Interviewer: The target is the YjbR protein from Actinopolymorpha: MTAEAPPSDDRQREELIESARIALKSAGYRSHPRVGMAGKQYGIEIPYPSLPEISVVLRCDRWDGRWVFRQTGCRPVADADDLETLIAWVKELVEPPYGIQP

The starting binder is a nanobody: EVQLLESGGGLVQPGGSLRLSCAASGFTVSDYYMSWVRQAPGKGPEWVSGIGEGRDSTYYADSVKGRFTISRDNSKNTLYLQMNSLRAEDTAVYYCARQDEDALGIVRSYRGQGTLVTVSS

A model of the two together, with the target as the first chain:
Amino acid sequence: MTAEAPPSDDRQREELIESARIALKSAGYRSHPRVGMAGKQYGIEIPYPSLPEISVVLRCDRWDGRWVFRQTGCRPVADADDLETLIAWVKELVEPPYGIQP
Amino acid sequence: EVQLLESGGGLVQPGGSLRLSCAASGFTVSDYYMSWVRQAPGKGPEWVSGIGEGRDSTYYADSVKGRFTISRDNSKNTLYLQMNSLRAEDTAVYYCARQDEDALGIVRSYRGQGTLVTVSS
């Protein structure tokens, strides 16, 4: 078996976004990729559950040589492989207090 | 003034097809990220599909991939959702949305009134 060449940045970003989407879904949050020019994914969109007209888009970008999730124009909210930190950030931003459950 | 008018919903049998239309006014559809969102009875909203500024920038929820196709006709300033192989779980009110993203990545969606799709035997 020969070693494979590393995936392109576009492929790596797509894989990281999919991993984040799966983790968010498991934690109870809807999300979907945000797709830009030429059909390339650039981030993940996370709708607010109680305010469906509002969502946040986190870009999946290179930052100081590592992959991160960040809002446009902002410092990173999480390393892209630190899914626990990402979920915690999303929970604090979009979810109401624990006393309000379906 | 931004306006979105969805149409084309109705009653259809499982396995059938419908084409939803979203006539837009007050803006040019090709200048914005546009999406379809649906809300089934008793459930929260579910993103269905999106189309970005470029022709090839489409994406679909796993539940509809391969069955639904988002498109637009720039000469008519209209967004479409072609829905094939419809299933009972596709029953929902379908909304067309224009999405405005600010400099911080906060998106506000402008939706129409919705069009009802009922898939029933």

Where do they meet?

Designer: Numbering sequentially along each chain, binder CDR3 residues Gly105, Val107 and Ser109 pair backbone to backbone with a target strand at Val57, Ser55 and Glu53. Binder Tyr33, Gln99 and Glu101 gather around target Arg34, CDR2 lies by target Val35, and the framework reaches target Arg21, His32 and Pro52. Every structure and effect on binding here is computed, not measured.

Interviewer: What does p.Tyr33Gly + p.Ser109Trp do to the binder?

Designer: It ranks far lower than the start, which remains the reference, our best design so far. Binder Tyr33 normally rests against target Arg34, and binder Ser109 pairs with target Glu53. The variant has no reliable placement, and neither edit can be singled out.

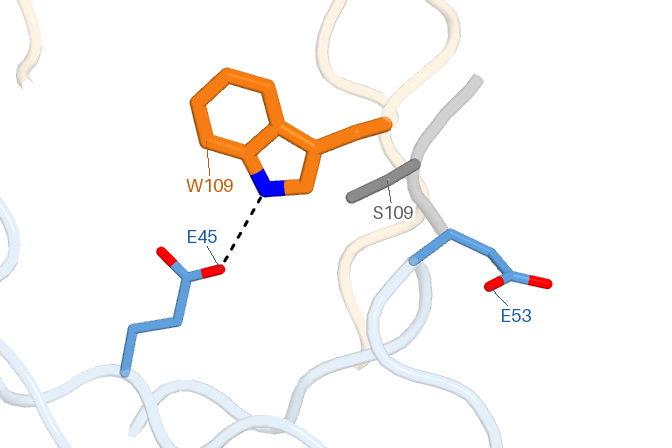
The p.Ser109Trp edit near target Glu45 and Glu53, with the old side chain gray, the new one orange and target residues blue. Throughout, dashed lines are the polar contacts of just the one model drawn; a bond that most other predictions lack is treated as absent in the text.

Interviewer: And p.Thr58Ile?

Designer: Predicted binding is essentially unchanged, so the edit is not kept. Threonine and isoleucine both just graze target Val35, suggesting this side chain contributes little.

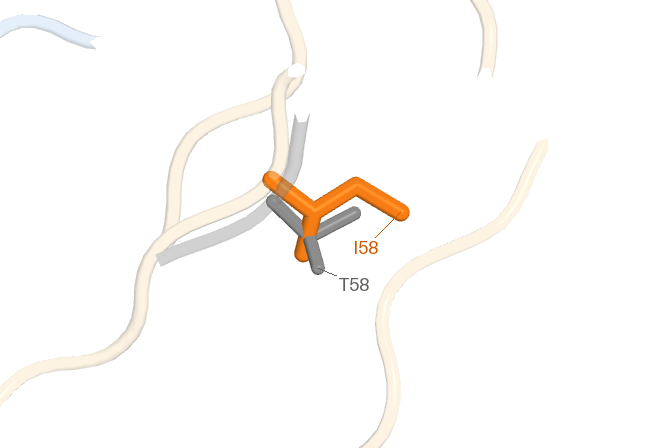
The p.Thr58Ile edit, with no target residue near enough to draw.

Interviewer: How does p.Tyr33Phe fare?

Designer: It underperforms badly in silico. The ring that lies against target Arg34 survives, yet no dependable pose emerges. The hydroxyl apparently matters, though that packing contact does not explain why.

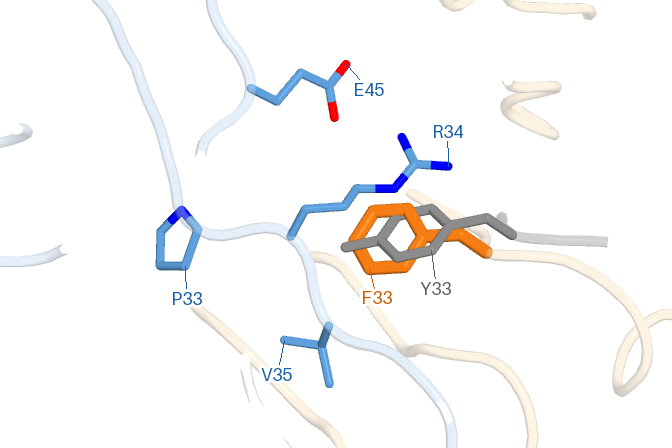
The p.Tyr33Phe edit beside target Pro33, Arg34, Val35 and Glu45.

Interviewer: What about p.Asp56Ser + p.Val107Leu?

Designer: That pair comes out far behind in the prediction, with its placement uncertain. Binder Asp56 only skims target Ala38 and Gly39, whereas binder Val107 pairs with target Ser55. Leucine favors strands less than valine does, but either edit could be responsible.

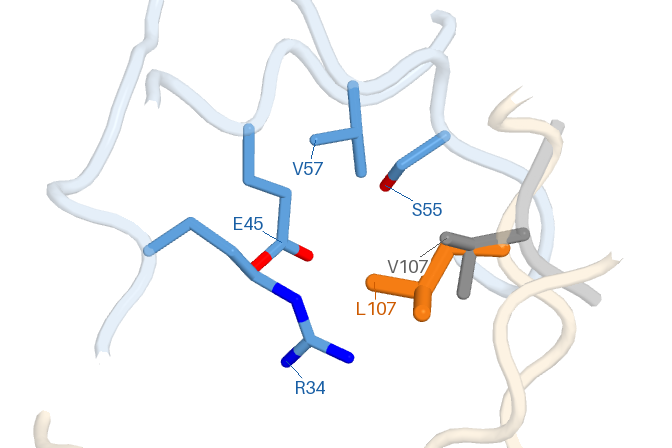
The p.Val107Leu edit among target Arg34, Glu45, Ser55 and Val57.

Interviewer: The next round is p.Ser57Thr.

Designer: Predicted binding is much weaker. Binder Ser57 lightly brushes target Val35, Gly36 and Gly39, and with threonine the complex is poorly defined. There may be no room for an extra methyl beside that loop.

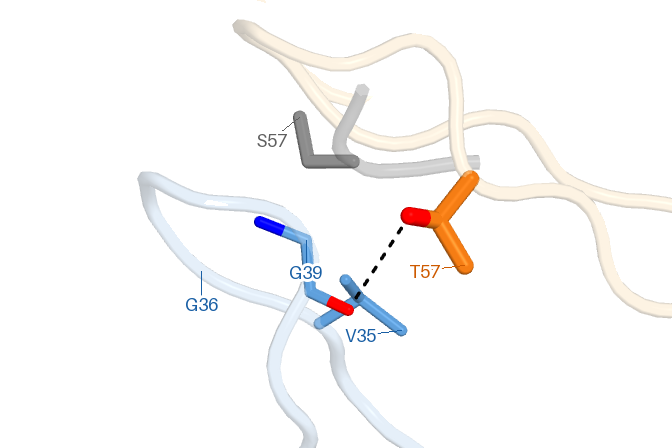
The p.Ser57Thr edit by target Val35, Gly36 and Gly39.

Interviewer: What happens with p.Gln99Glu?

Designer: It ranks lower, without a trustworthy pose. Binder Gln99 hydrogen-bonds to target Arg34 and Glu45, its amide able both to accept and to donate. Glutamate loses the donor and probably repels target Glu45.

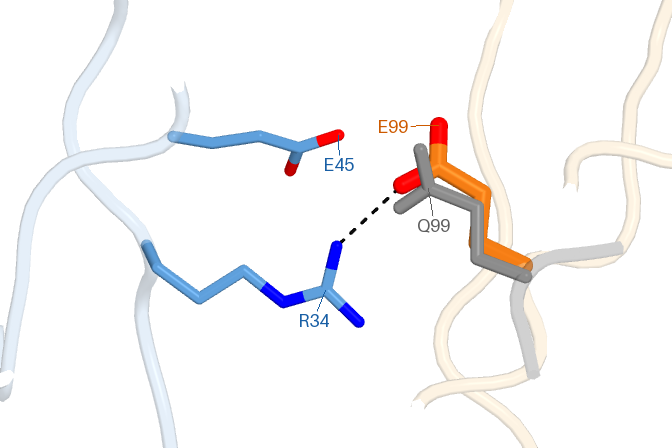
The p.Gln99Glu edit with target Arg34 and Glu45.

Interviewer: And p.Tyr59Phe + p.Arg108Lys?

Designer: The modelled interface deteriorates. In the reference, binder Tyr59 lies on target Pro33 and Val35, and binder Arg108 on target Ile54. The new contacts are uncertain, so the cost could come from either the lost hydroxyl or the lost guanidinium.

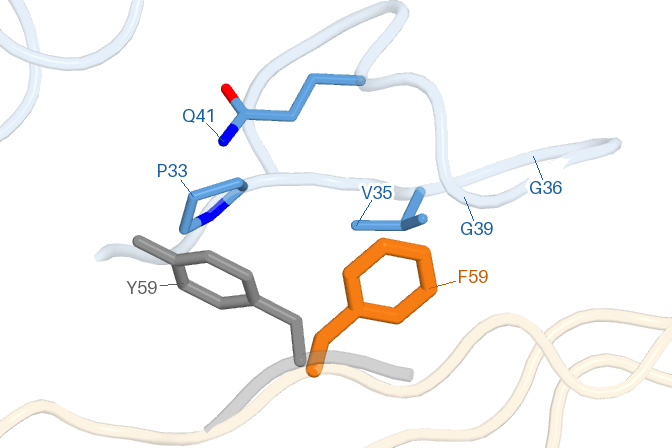
The p.Tyr59Phe edit, overlaid on the earlier pose, near target Pro33, Val35 and Gln41.

Interviewer: How about p.Thr58Leu + p.Val107His?

Designer: It ranks far lower and finds no convincing position. Binder Thr58 hardly meets target Val35 and tolerates isoleucine, so I suspect the histidine, which replaces a valine paired with target Ser55. This round cannot separate them.

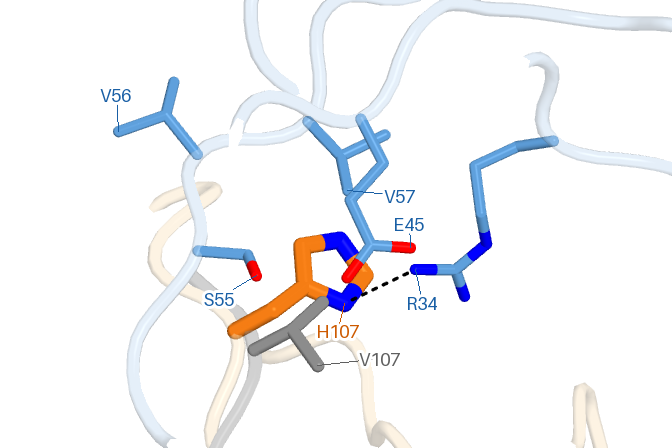
The p.Val107His edit near target Arg34, Glu45 and Ser55 to Val57.

Interviewer: What does p.Val107Tyr give?

Designer: Much weaker predicted binding, and no settled pose. Valine's hydrogen bonding to target Ser55 uses only backbone, but its compact, branched side chain may support the pairing where a large ring cannot fit.

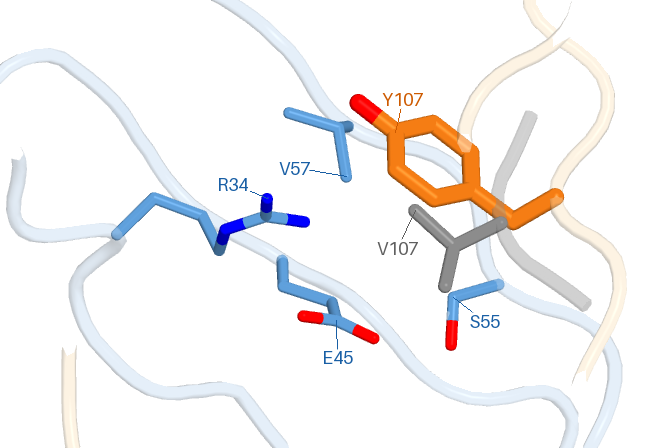
The p.Val107Tyr edit beside target Arg34, Glu45, Ser55 and Val57.

Interviewer: And p.Tyr33Gln + p.Val107Tyr?

Designer: It underperforms heavily in silico, leaving the start as the reference. The edits replace residues touching target Arg34 and Ser55, and no clear arrangement results. Glutamine evidently does not compensate for the tyrosine at binder position 107.

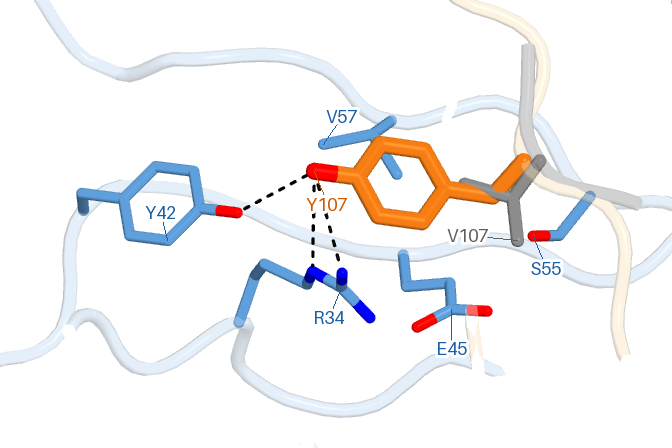
The p.Val107Tyr edit with target Arg34, Tyr42, Glu45, Ser55 and Val57.

Interviewer: What about p.Gly52Pro?

Designer: It ranks higher and becomes the reference. Glycine scarcely reaches target Val35, while proline nestles against target Gly36. Its ring plausibly adds contact surface and steadies CDR2.

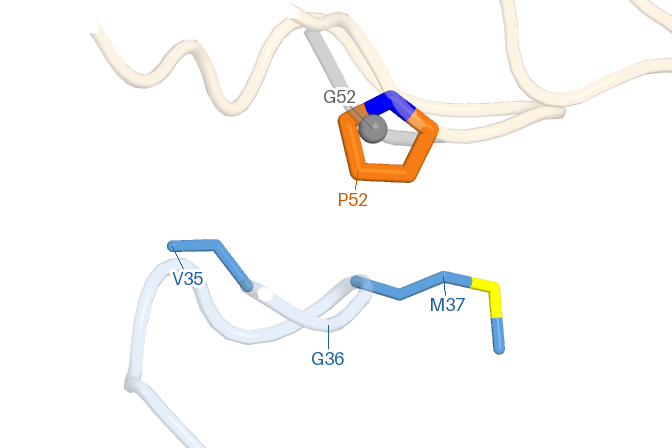
The p.Gly52Pro edit beside target Val35, Gly36 and Met37.

Interviewer: How does p.Leu104Tyr + p.Arg108Gln fare?

Designer: The modelled interface improves, and both edits carry forward. Binder residue 104 keeps its backbone hydrogen bond to target Gln71, and binder residue 108 still leans on target Ile54. These unchanged contacts explain neither the gain nor which edit supplies it.

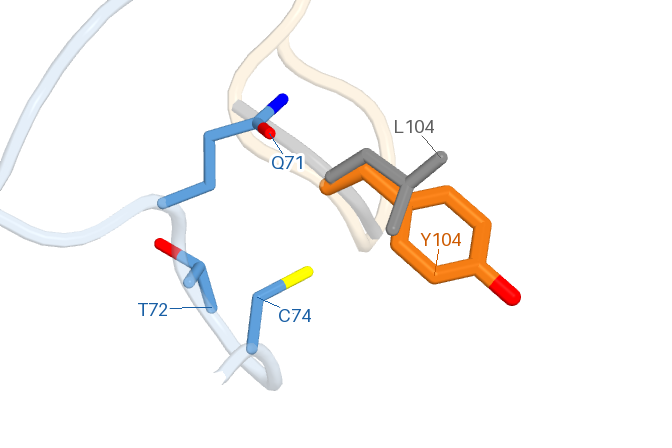
The p.Leu104Tyr edit near target Gln71, Thr72 and Cys74.

Interviewer: And p.Ser109Lys?

Designer: It falls far behind the new reference in the prediction, with no reliable pose. Serine sits against target Glu53 and pairs with its backbone. Lysine offers a complementary charge, so size may be the difficulty, as it might be for the earlier tryptophan.

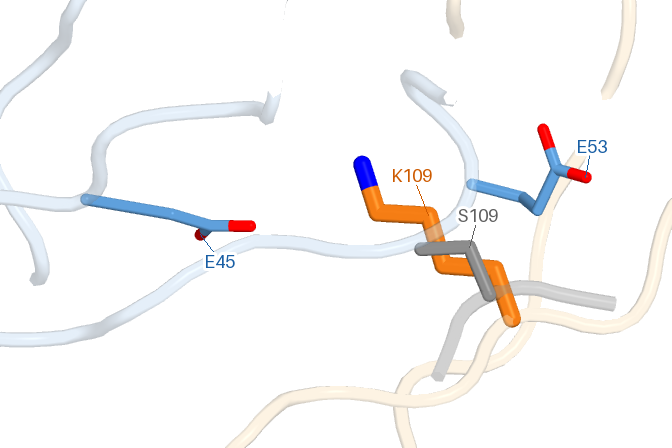
The p.Ser109Lys edit, overlaid on the earlier pose, by target Glu45 and Glu53.

Interviewer: The next round is p.Glu53Pro + p.Arg55Ser.

Designer: Predicted binding is stronger, and this becomes the reference. Binder Pro53 touches target Met37 less than the glutamate does, while binder Ser55 keeps arginine's contact with that methionine and the hydrogen bond to its backbone. Binder Ser57 gains hydrogen bonds to the backbone of target Met37 and Gly39. Together, the edits may let CDR2 settle more snugly.

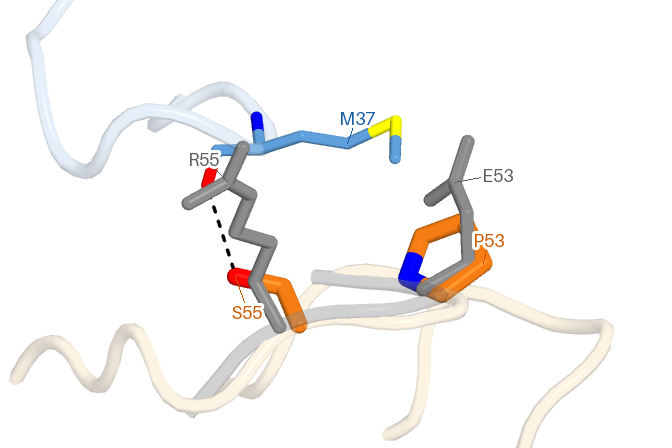
The p.Glu53Pro + p.Arg55Ser edits beside target Met37.

Interviewer: What does p.Val107His do alone?

Designer: It ranks far lower. The pairing with target Ser55 gives way to an uncertain placement. Histidine is thus costly by itself, supporting the idea that this position needs a compact strand former.

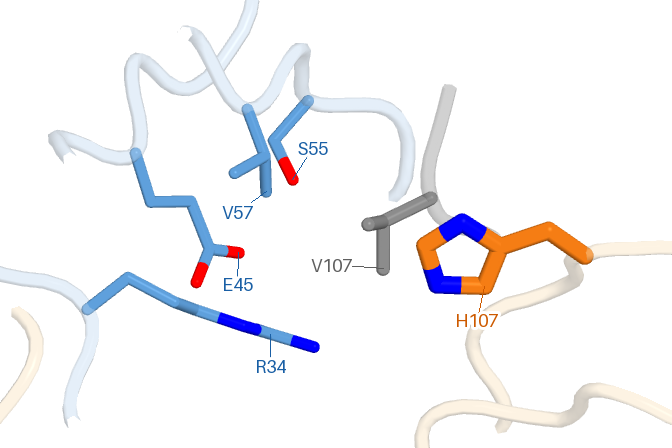
The p.Val107His edit, overlaid on the earlier pose, among target Arg34, Glu45, Ser55 and Val57.

Interviewer: And p.Pro52Gln + p.Ile106Gln?

Designer: The modelled interface deteriorates sharply, and the binder sits differently. Its residue 52 leaves target Gly36 to lie against target Arg13 and hydrogen-bond to target Arg59. Its residue 106 loses target Val56 and finds no steady partner. Lost rigidity, lost hydrophobic contact or both could be responsible.

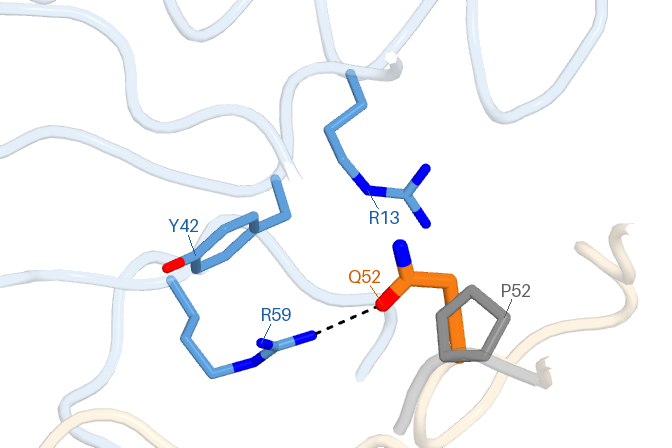
The p.Pro52Gln edit, with the old binder overlaid on the new pose, near target Arg13, Tyr42 and Arg59.

Interviewer: What about p.Tyr59Met + p.Val107Asn?

Designer: Predicted binding is far weaker, with no credible pose. In the reference, binder Tyr59 covers target Pro33, Val35 and Gln41, hydrogen-bonding to the last, and binder Val107 pairs with target Ser55. Methionine lacks the ring and hydroxyl, and asparagine is a poor strand former, so either may contribute.

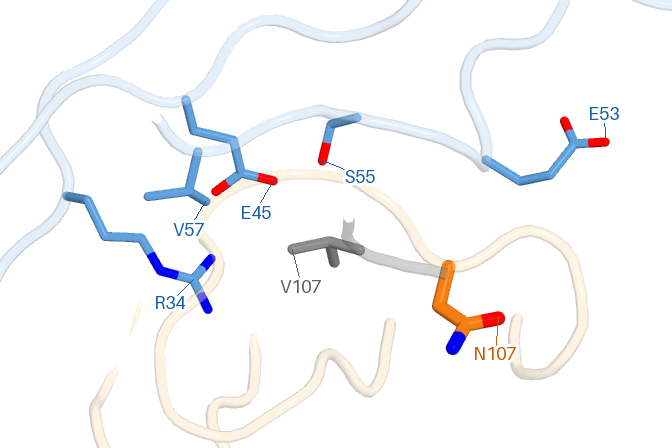
The p.Val107Asn edit, overlaid on the earlier pose, near target Arg34, Glu45, Ser55 and Val57.

Interviewer: Which design is best overall?

Designer: The one carrying p.Gly52Pro + p.Glu53Pro + p.Arg55Ser + p.Leu104Tyr + p.Arg108Gln ranks far above the start, with a confidently predicted interface: EVQLLESGGGLVQPGGSLRLSCAASGFTVSDYYMSWVRQAPGKGPEWVSGIPPGSDSTYYADSVKGRFTISRDNSKNTLYLQMNSLRAEDTAVYYCARQDEDAYGIVQSYRGQGTLVTVSS

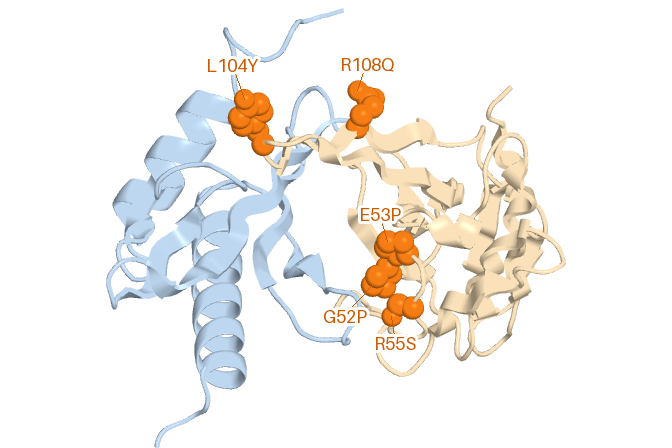
The whole final complex, target pale blue and binder pale orange, with side chains that differ from the start as orange spheres.

Interviewer: So what does this target want?

Designer: The predictions favor a CDR3 that pairs with the target strand through binder Gly105, Val107 and Ser109, with hydrophobic Ile106 against target Val56. Around target Arg34, they favor binder Gln99's neutral amide, Glu101's salt bridge and Tyr33, which in the final model also hydrogen-bonds to the backbone of target Val35.

In CDR2, they favor prolines at 52 and 53 and small serines at 55 and 57 that bond to the target loop's backbone, with Tyr59 alongside. Binder Tyr104 lies against target Cys74, while framework Pro45, Trp47 and Asp62 meet target Pro52, His32 and Arg21, though none of these contributions is isolated.

The binder edits to avoid, by these predictions, are rings at 107, lysine at 109, threonine at 57, a negative charge at 99 and removal of Tyr33's hydroxyl. Even a residue that bonds through its backbone, or hardly touches the target, can have little freedom to change.